The target is a YafQ family toxin from a type II toxin-antitoxin system of Desulfovibrionaceae.

Target sequence: MRFQFTRRFEQSFKKAHKRGKDIGKLEHIMDCIIQGQPLPPRCRDHLLEGNFKGVRECHVEPDWLLLYFQDADRIVFVDTGTHADLFR

Starting nanobody, numbered sequentially along the chain: QVQLQESGGGLVQAGGSLRLSCAGSGRLADSIRLAWFRQAPGKEREFVSSIWVITGRTVYRDSVKGRFTIARDNAANAVYLQMNSLKPEDTAVYYCAALSGDFGSDYWGQGTQVTVSS

Co-folded model of the target and the binder:
Amino acid sequence: MRFQFTRRFEQSFKKAHKRGKDIGKLEHIMDCIIQGQPLPPRCRDHLLEGNFKGVRECHVEPDWLLLYFQDADRIVFVDTGTHADLFR
Amino acid sequence: QVQLQESGGGLVQAGGSLRLSCAGSGRLADSIRLAWFRQAPGKEREFVSSIWVITGRTVYRDSVKGRFTIARDNAANAVYLQMNSLKPEDTAVYYCAALSGDFGSDYWGQGTQVTVSS
Repeated sequence: MRFQFTRRFEQSFKKAHKRGKDIGKLEHIMDCIIQGQPLPPRCRDHLLEGNFKGVRECHVEPDWLLLYFQDADRIVFVDTGTHADLFR
Repeated sequence: QVQLQESGGGLVQAGGSLRLSCAGSGRLADSIRLAWFRQAPGKEREFVSSIWVITGRTVYRDSVKGRFTIARDNAANAVYLQMNSLKPEDTAVYYCAALSGDFGSDYWGQGTQVTVSS
């Protein structure tokens, strides 16, 4: 299983840290995904519908989302941010 | 863009210790996450340990928890794996990896052999 970050994800990750978000929460959820461990139920991990075919969303906090794609060969961390940041 | 070189492998008796080092040609501090993997003959490459660059948060494979310690040294531009209480099942080639935010840009070293005799 390969793990990749997009350039947009890296920018959003560093932005969240600079804004004072508890980046350790995001890192923990990413470690769960990478290791194939169950996510906490409050993260409400699910597939997005419509224009985001194949992308999963989970909640680091109620208005702090992680978007990622997963197939048999790899996991790609796509972006992170508020609903407004991601879905303008 | 980042070239990685592992060192510190060798032959050691069970119960012994080794310290692996990974040096980079580019700044490892620009990565989001640094990791060690290993591959034994006839097996798939497997995760050993990782460290998140910003927080220093670490994760270990269950079979090495309490025996292995990952650490980074920003001034030396390096990441280390201290391996204590080594067992024959730890015998493998150990690889360092630097994970960056560039899509598809995982960087891997050439590997260093660790052989643990019983």

All structures and binding effects here are computed predictions, not measurements.

What's the likely effect of the nanobody edits Ile32Leu, Ser100Thr and Phe103Thr? In CDR1, Ile32 rests on target Phe5, Glu10 and Phe13; in CDR3, Ser100 grazes target Phe5, and Phe103 grazes Gln4 and Phe5. Likely a gain in binding, so all three are kept. Leu32 meets target Phe5, Phe9 and Phe13, Thr100 forms a backbone hydrogen bond with Phe5, and Thr103 only brushes Gln4. Leucine may fit that aromatic cluster better, though no edit can be credited alone.

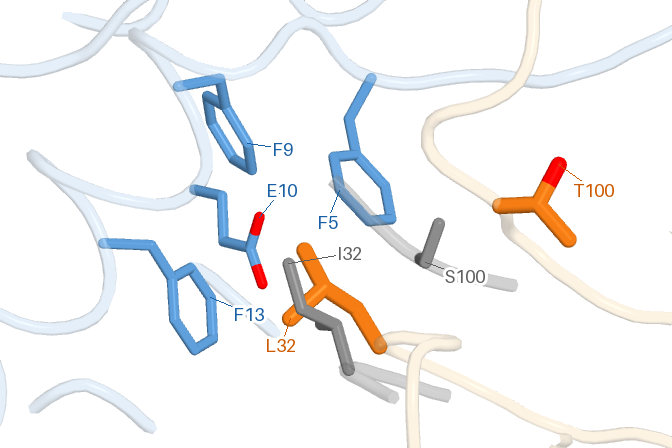
Ile32Leu and Ser100Thr beside target Phe5, Phe9, Glu10 and Phe13, with old side chains gray, new ones orange and target residues blue. In every panel, a dashed line is a polar contact in that particular model; the text counts only contacts that most of the models share.

Is Leu99Tyr, in CDR3, harmful or helpful? The leucine touches target Phe3, Gln4, Phe5 and Phe77. Helpful, the prediction says, and this mutant becomes the best design so far. Tyr99 touches just Phe3 and Phe5, while the nanobody shifts and its Trp52 reaches target Phe5. A ring probably suits these phenylalanines, although the shift may contribute too.

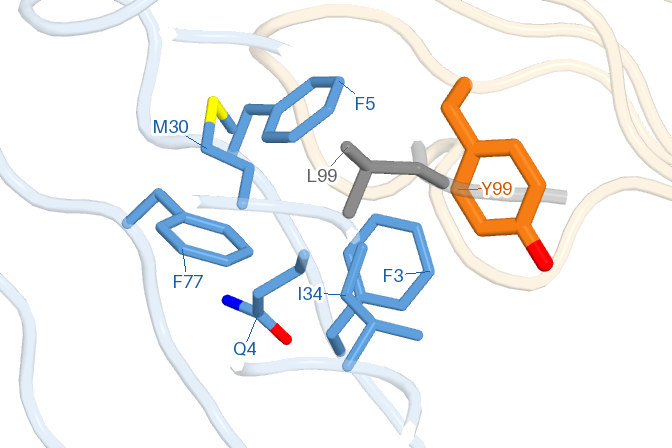
Leu99Tyr with target Phe3, Gln4, Phe5 and Phe77.

What do Trp52Tyr, Arg57Gln and Gly101His do to the interaction? In CDR2, Trp52 covers target Phe5, Phe13, Glu27 and Met30 and hydrogen-bonds to Asp31, while Arg57 contacts Gly24, Glu27 and His28. In CDR3, Gly101 bonds through its backbone to target Arg7 and Glu10. They are predicted to loosen it greatly and are discarded. His101 bonds to Arg7 and Glu10, but Gln57 makes only glancing contact, and Tyr52 loses both phenylalanines and the methionine. That lost hydrophobic cover is a plausible cause.

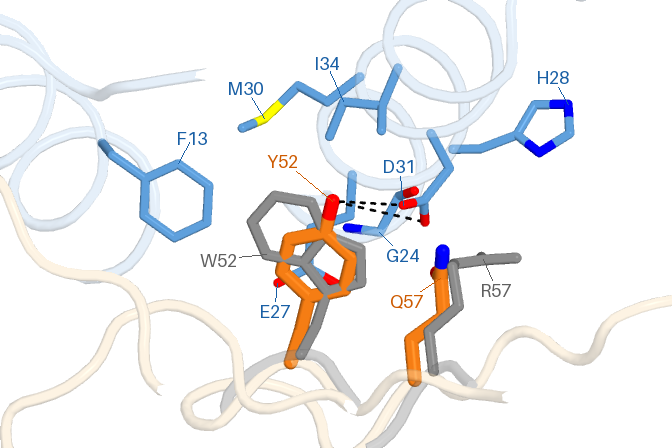
Trp52Tyr and Arg57Gln with target Phe13, Glu27, His28, Met30 and Asp31.

Which way does binding move with Leu32Ile, Arg57Thr and Ser105Thr? Leu32 now lies against target Phe5, Phe9, Glu10, Phe13 and Lys14, Arg57 reaches Gly24, Glu27 and His28, and Ser105 in CDR3 has no stable partner. Downward: predicted binding deteriorates, so none is kept. Ile32 loses Phe9 and Lys14, Thr57 only skims Glu27, and Thr105 skims Phe3. Shorter reach at either 32 or 57 could be responsible.

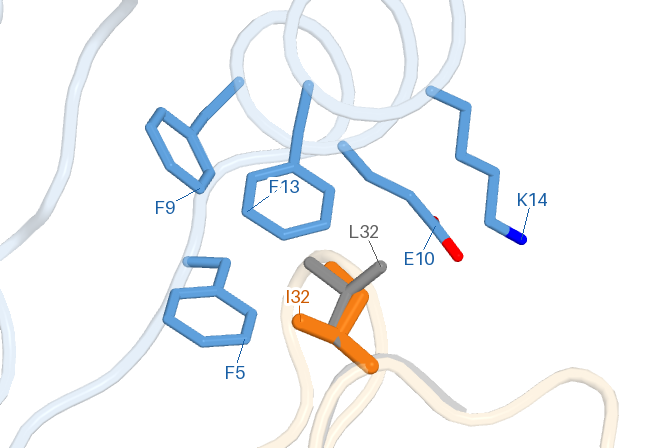
Leu32Ile with target Phe5, Phe9, Glu10, Phe13 and Lys14.

What should we expect from Ile54Ser? This CDR2 isoleucine sits against target Phe13 and His17. Likely no real change in binding, and Ile54 stays. Serine keeps His17, gives up Phe13 and hydrogen-bonds to Glu27, so a polar gain may offset a hydrophobic loss.

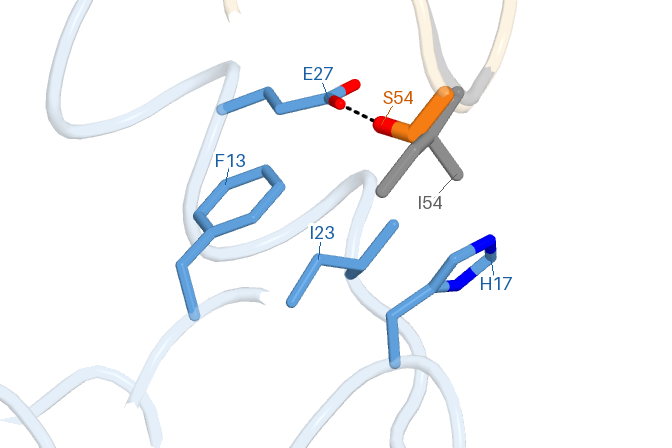
Ile54Ser with target Phe13, His17 and Glu27.

Does Tyr99Phe harm or help? The tyrosine lies against target Phe3 and Phe5. Neither, according to the prediction, so tyrosine remains. Phenylalanine keeps both contacts, suggesting that the ring matters and the hydroxyl adds little.

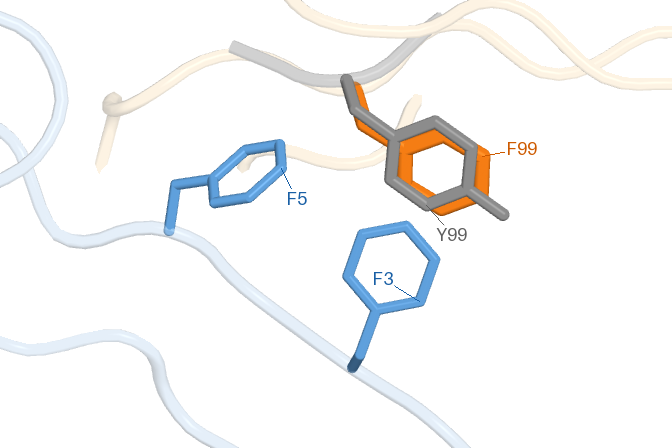
Tyr99Phe with target Phe3 and Phe5.

How does Gly101Asp affect the interaction? The glycine's backbone bonds to target Arg7 and Glu10. It loosens the modelled interaction and is set aside. Asp101 keeps the Glu10 bond but loses the one to Arg7, and it puts a negative charge beside Glu10. Both the lost bond and charge repulsion probably count against it.

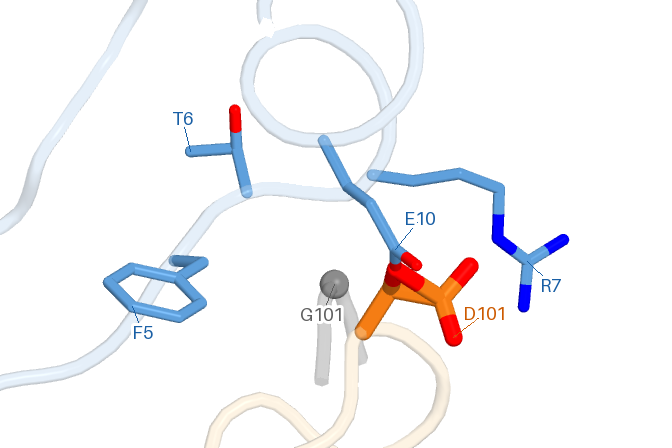
Gly101Asp with target Phe5, Thr6, Arg7 and Glu10.

In which direction do Val59Thr, Tyr99Thr and Ser105Thr take binding? Val59 in CDR2 touches target Asp31, Tyr99 touches Phe3 and Phe5, and Ser105 has no steady contact. Sharply downward in the prediction, and the mutant is dropped. Thr59 hydrogen-bonds to Asp31, Thr105 stays free, and nanobody Leu32 loses target Phe9. Thr99 still meets both phenylalanines, but presumably covers them less well than a ring does.

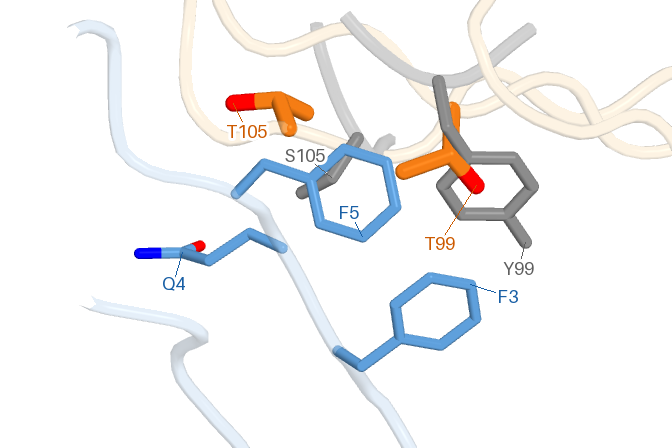
Tyr99Thr and Ser105Thr with target Phe3, Gln4 and Phe5.

What's the likely effect of Trp52Arg? The tryptophan spans target Phe5, Phe13, Glu27, Met30 and Asp31. Likely a large loss in binding, so Trp52 stays. Arginine forms a salt bridge with Asp31 and keeps Glu27, but abandons the hydrophobic residues, while nanobody Arg57 comes off target Glu27 and His28. A charge pair seems a poor substitute for the broad indole ring.

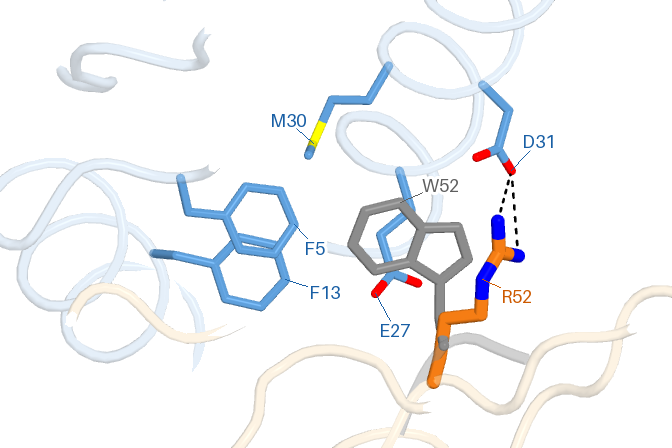
Trp52Arg with target Phe5, Phe13, Glu27, Met30 and Asp31.

Is Arg33His, in CDR1, harmful or helpful? The arginine leans on target Phe3 and forms a salt bridge with Asp31. Very harmful, by prediction, and it is not kept. Histidine touches Phe3 and Phe5 and loses the bridge. Its polar ring may fit poorly there, but the contacts don't settle why the drop is so large.

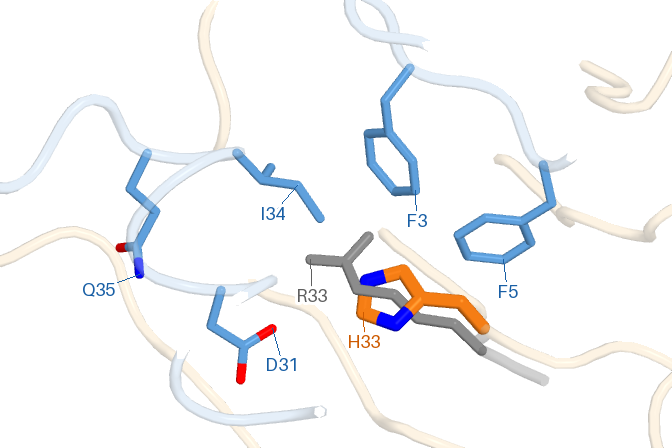
Arg33His with target Phe3, Phe5 and Asp31.

What do Ala29Ser, Arg33Leu and Asp106Asn do to the interaction? Ala29 in CDR1 has no stable partner, Arg33 engages target Phe3 and Asp31, and Asp106 in CDR3 pairs with target Arg2. They are predicted to tighten it, and all three enter the best design so far. Ser29 remains free, Leu33 nestles against Phe3 and Phe5, and Asn106 hydrogen-bonds to the Phe3 backbone. Both salt bridges are gone, so neither appears essential. Leucine may suit the phenylalanines better than histidine did, though its share is not isolated.

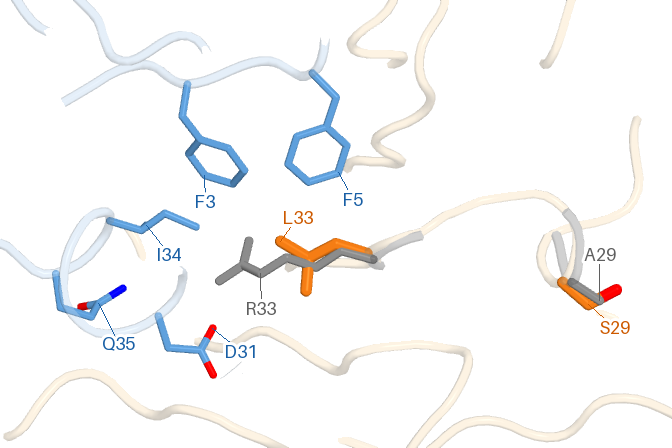
Arg33Leu and Ala29Ser with target Phe3, Phe5 and Asp31.

Where does binding go with Leu33Gly, Tyr99Trp and Gly101His? Leu33 and Tyr99 share target Phe3 and Phe5, while Gly101 bonds to Arg7 and Glu10. Predicted binding moves in neither direction, and the edits are left behind. Gly33 loses contact, Trp99 keeps both phenylalanines and adds Ile34, and His101 touches Thr6 and bonds to Arg7 and Glu10. The larger ring at 99 may compensate for the missing leucine.

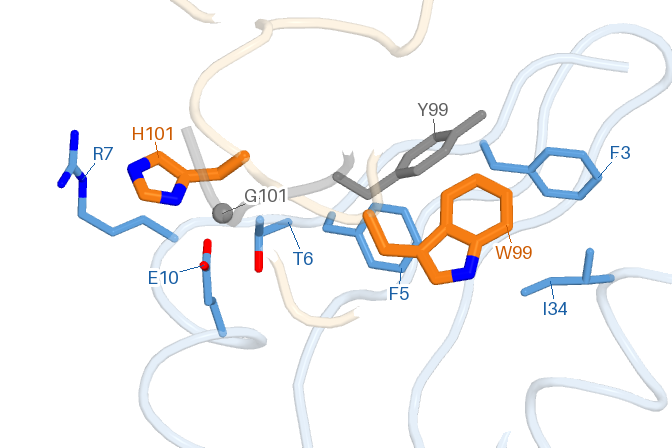
Gly101His and Tyr99Trp with target Phe3, Phe5, Arg7, Glu10 and Ile34.

What should we expect from Tyr99Ser, Gly101Asp and Ser105Gly? Tyr99 covers target Phe3 and Phe5, Gly101 bonds to Arg7 and Glu10, and Ser105 holds nothing steadily. Likely a large loss in binding, and none is retained. Ser99 keeps only Phe5, Asp101 loses both backbone bonds, and Gly105 merely brushes Gln4 and Phe5. Aspartate was already unfavorable alone, and removing the ring probably compounds that.

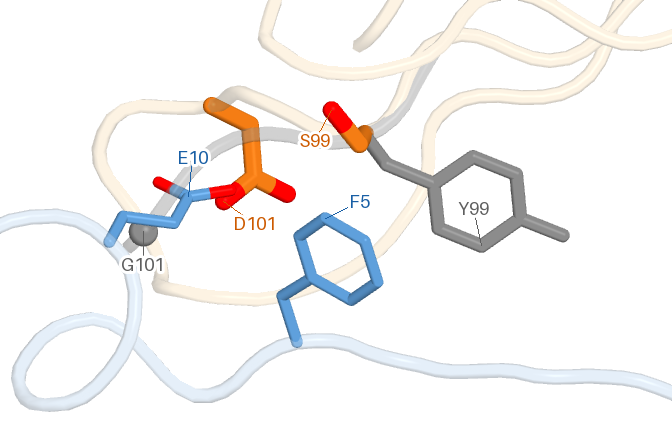
Gly101Asp and Tyr99Ser with target Phe5 and Glu10, the old binder laid onto the new pose.

Do Ser50Lys, Ile54Asn and Gly101His harm or help? Ser50 in CDR2 grazes target Asp31, Ile54 meets Phe13 and His17, and Gly101 bonds to Arg7 and Glu10. They harm predicted binding and are discarded. Lys50 gains a salt bridge with Asp31, but Asn54 loses Phe13, and His101 touches Arg7 without bonding to it. Nanobody Leu33 also leaves target Phe5. The new charge pair apparently fails to repay these losses.

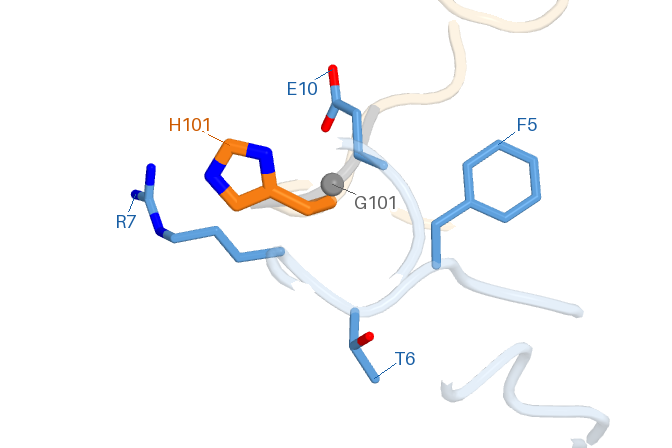
Gly101His with target Phe5, Thr6, Arg7 and Glu10.

How does Gly101Arg affect the interaction? Again, the glycine holds target Arg7 and Glu10 through its backbone. It greatly loosens the modelled interaction, so glycine stays. Arg101 forms a salt bridge with Glu10, but loses both backbone bonds and comes close to the positive Arg7. With opposite charges side by side on the target, either charge at 101 probably meets repulsion.

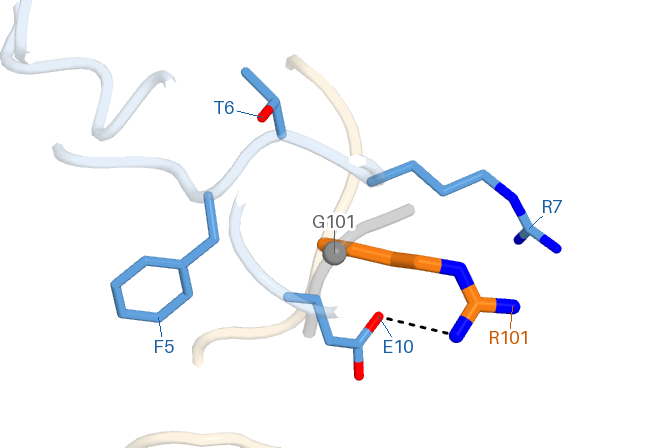
Gly101Arg with target Phe5, Thr6, Arg7 and Glu10.

Which way does binding move with Leu33Asn, Ile54Leu and Tyr99Arg? Leu33 and Tyr99 lie on target Phe3 and Phe5, and Ile54 on Phe13 and His17. Steeply downward, the prediction says, and the mutant is dropped. All three new residues keep those partners, so contacts alone explain little. Placing an amide and a charge against the phenylalanines may be the cost.

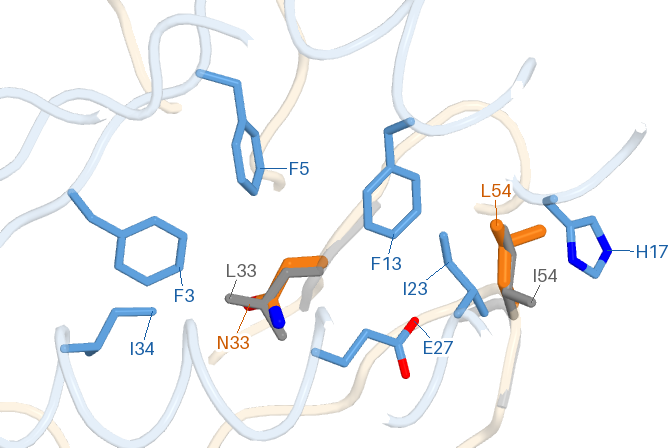
Ile54Leu and Leu33Asn with target Phe3, Phe5, Phe13 and His17.

The best design overall carries Ala29Ser, Ile32Leu, Arg33Leu, Leu99Tyr, Ser100Thr, Phe103Thr and Asp106Asn. It is predicted to bind far better than the starting nanobody, with a confidently modelled interface.

Final sequence: QVQLQESGGGLVQAGGSLRLSCAGSGRLSDSLLLAWFRQAPGKEREFVSSIWVITGRTVYRDSVKGRFTIARDNAANAVYLQMNSLKPEDTAVYYCAAYTGDTGSNYWGQGTQVTVSS

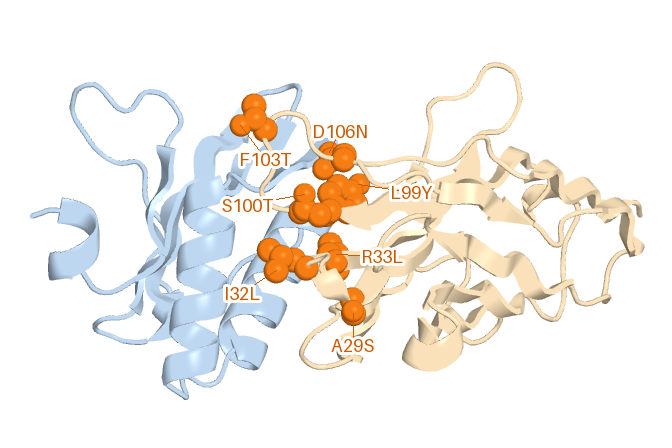
The whole final complex, with the target pale blue, the binder pale orange and side chains that differ from the start as orange spheres.

So what does this target want from a binder? The predictions favor hydrophobic cover for its Phe3, Phe5, Phe9, Phe13 and Met30. On the nanobody, that means tryptophan at 52, an aromatic ring at 99, and probably leucine at 32 and 33, although those leucines came with other edits. Around this core, the favored design has Thr55 and Arg57 against target Glu27, Gly101 bonding through its backbone to target Arg7 and Glu10, Asp102 pairing with that arginine, and Asn106 bonding to the target's Phe3 backbone. Position 54 tolerates serine as well as isoleucine.

The predictions argue against replacing Trp52, putting small polar or charged residues at 99, histidine at 33, or either charge at 101. Every mutant that added a salt bridge at the cost of hydrophobic contact or backbone bonds fared worse.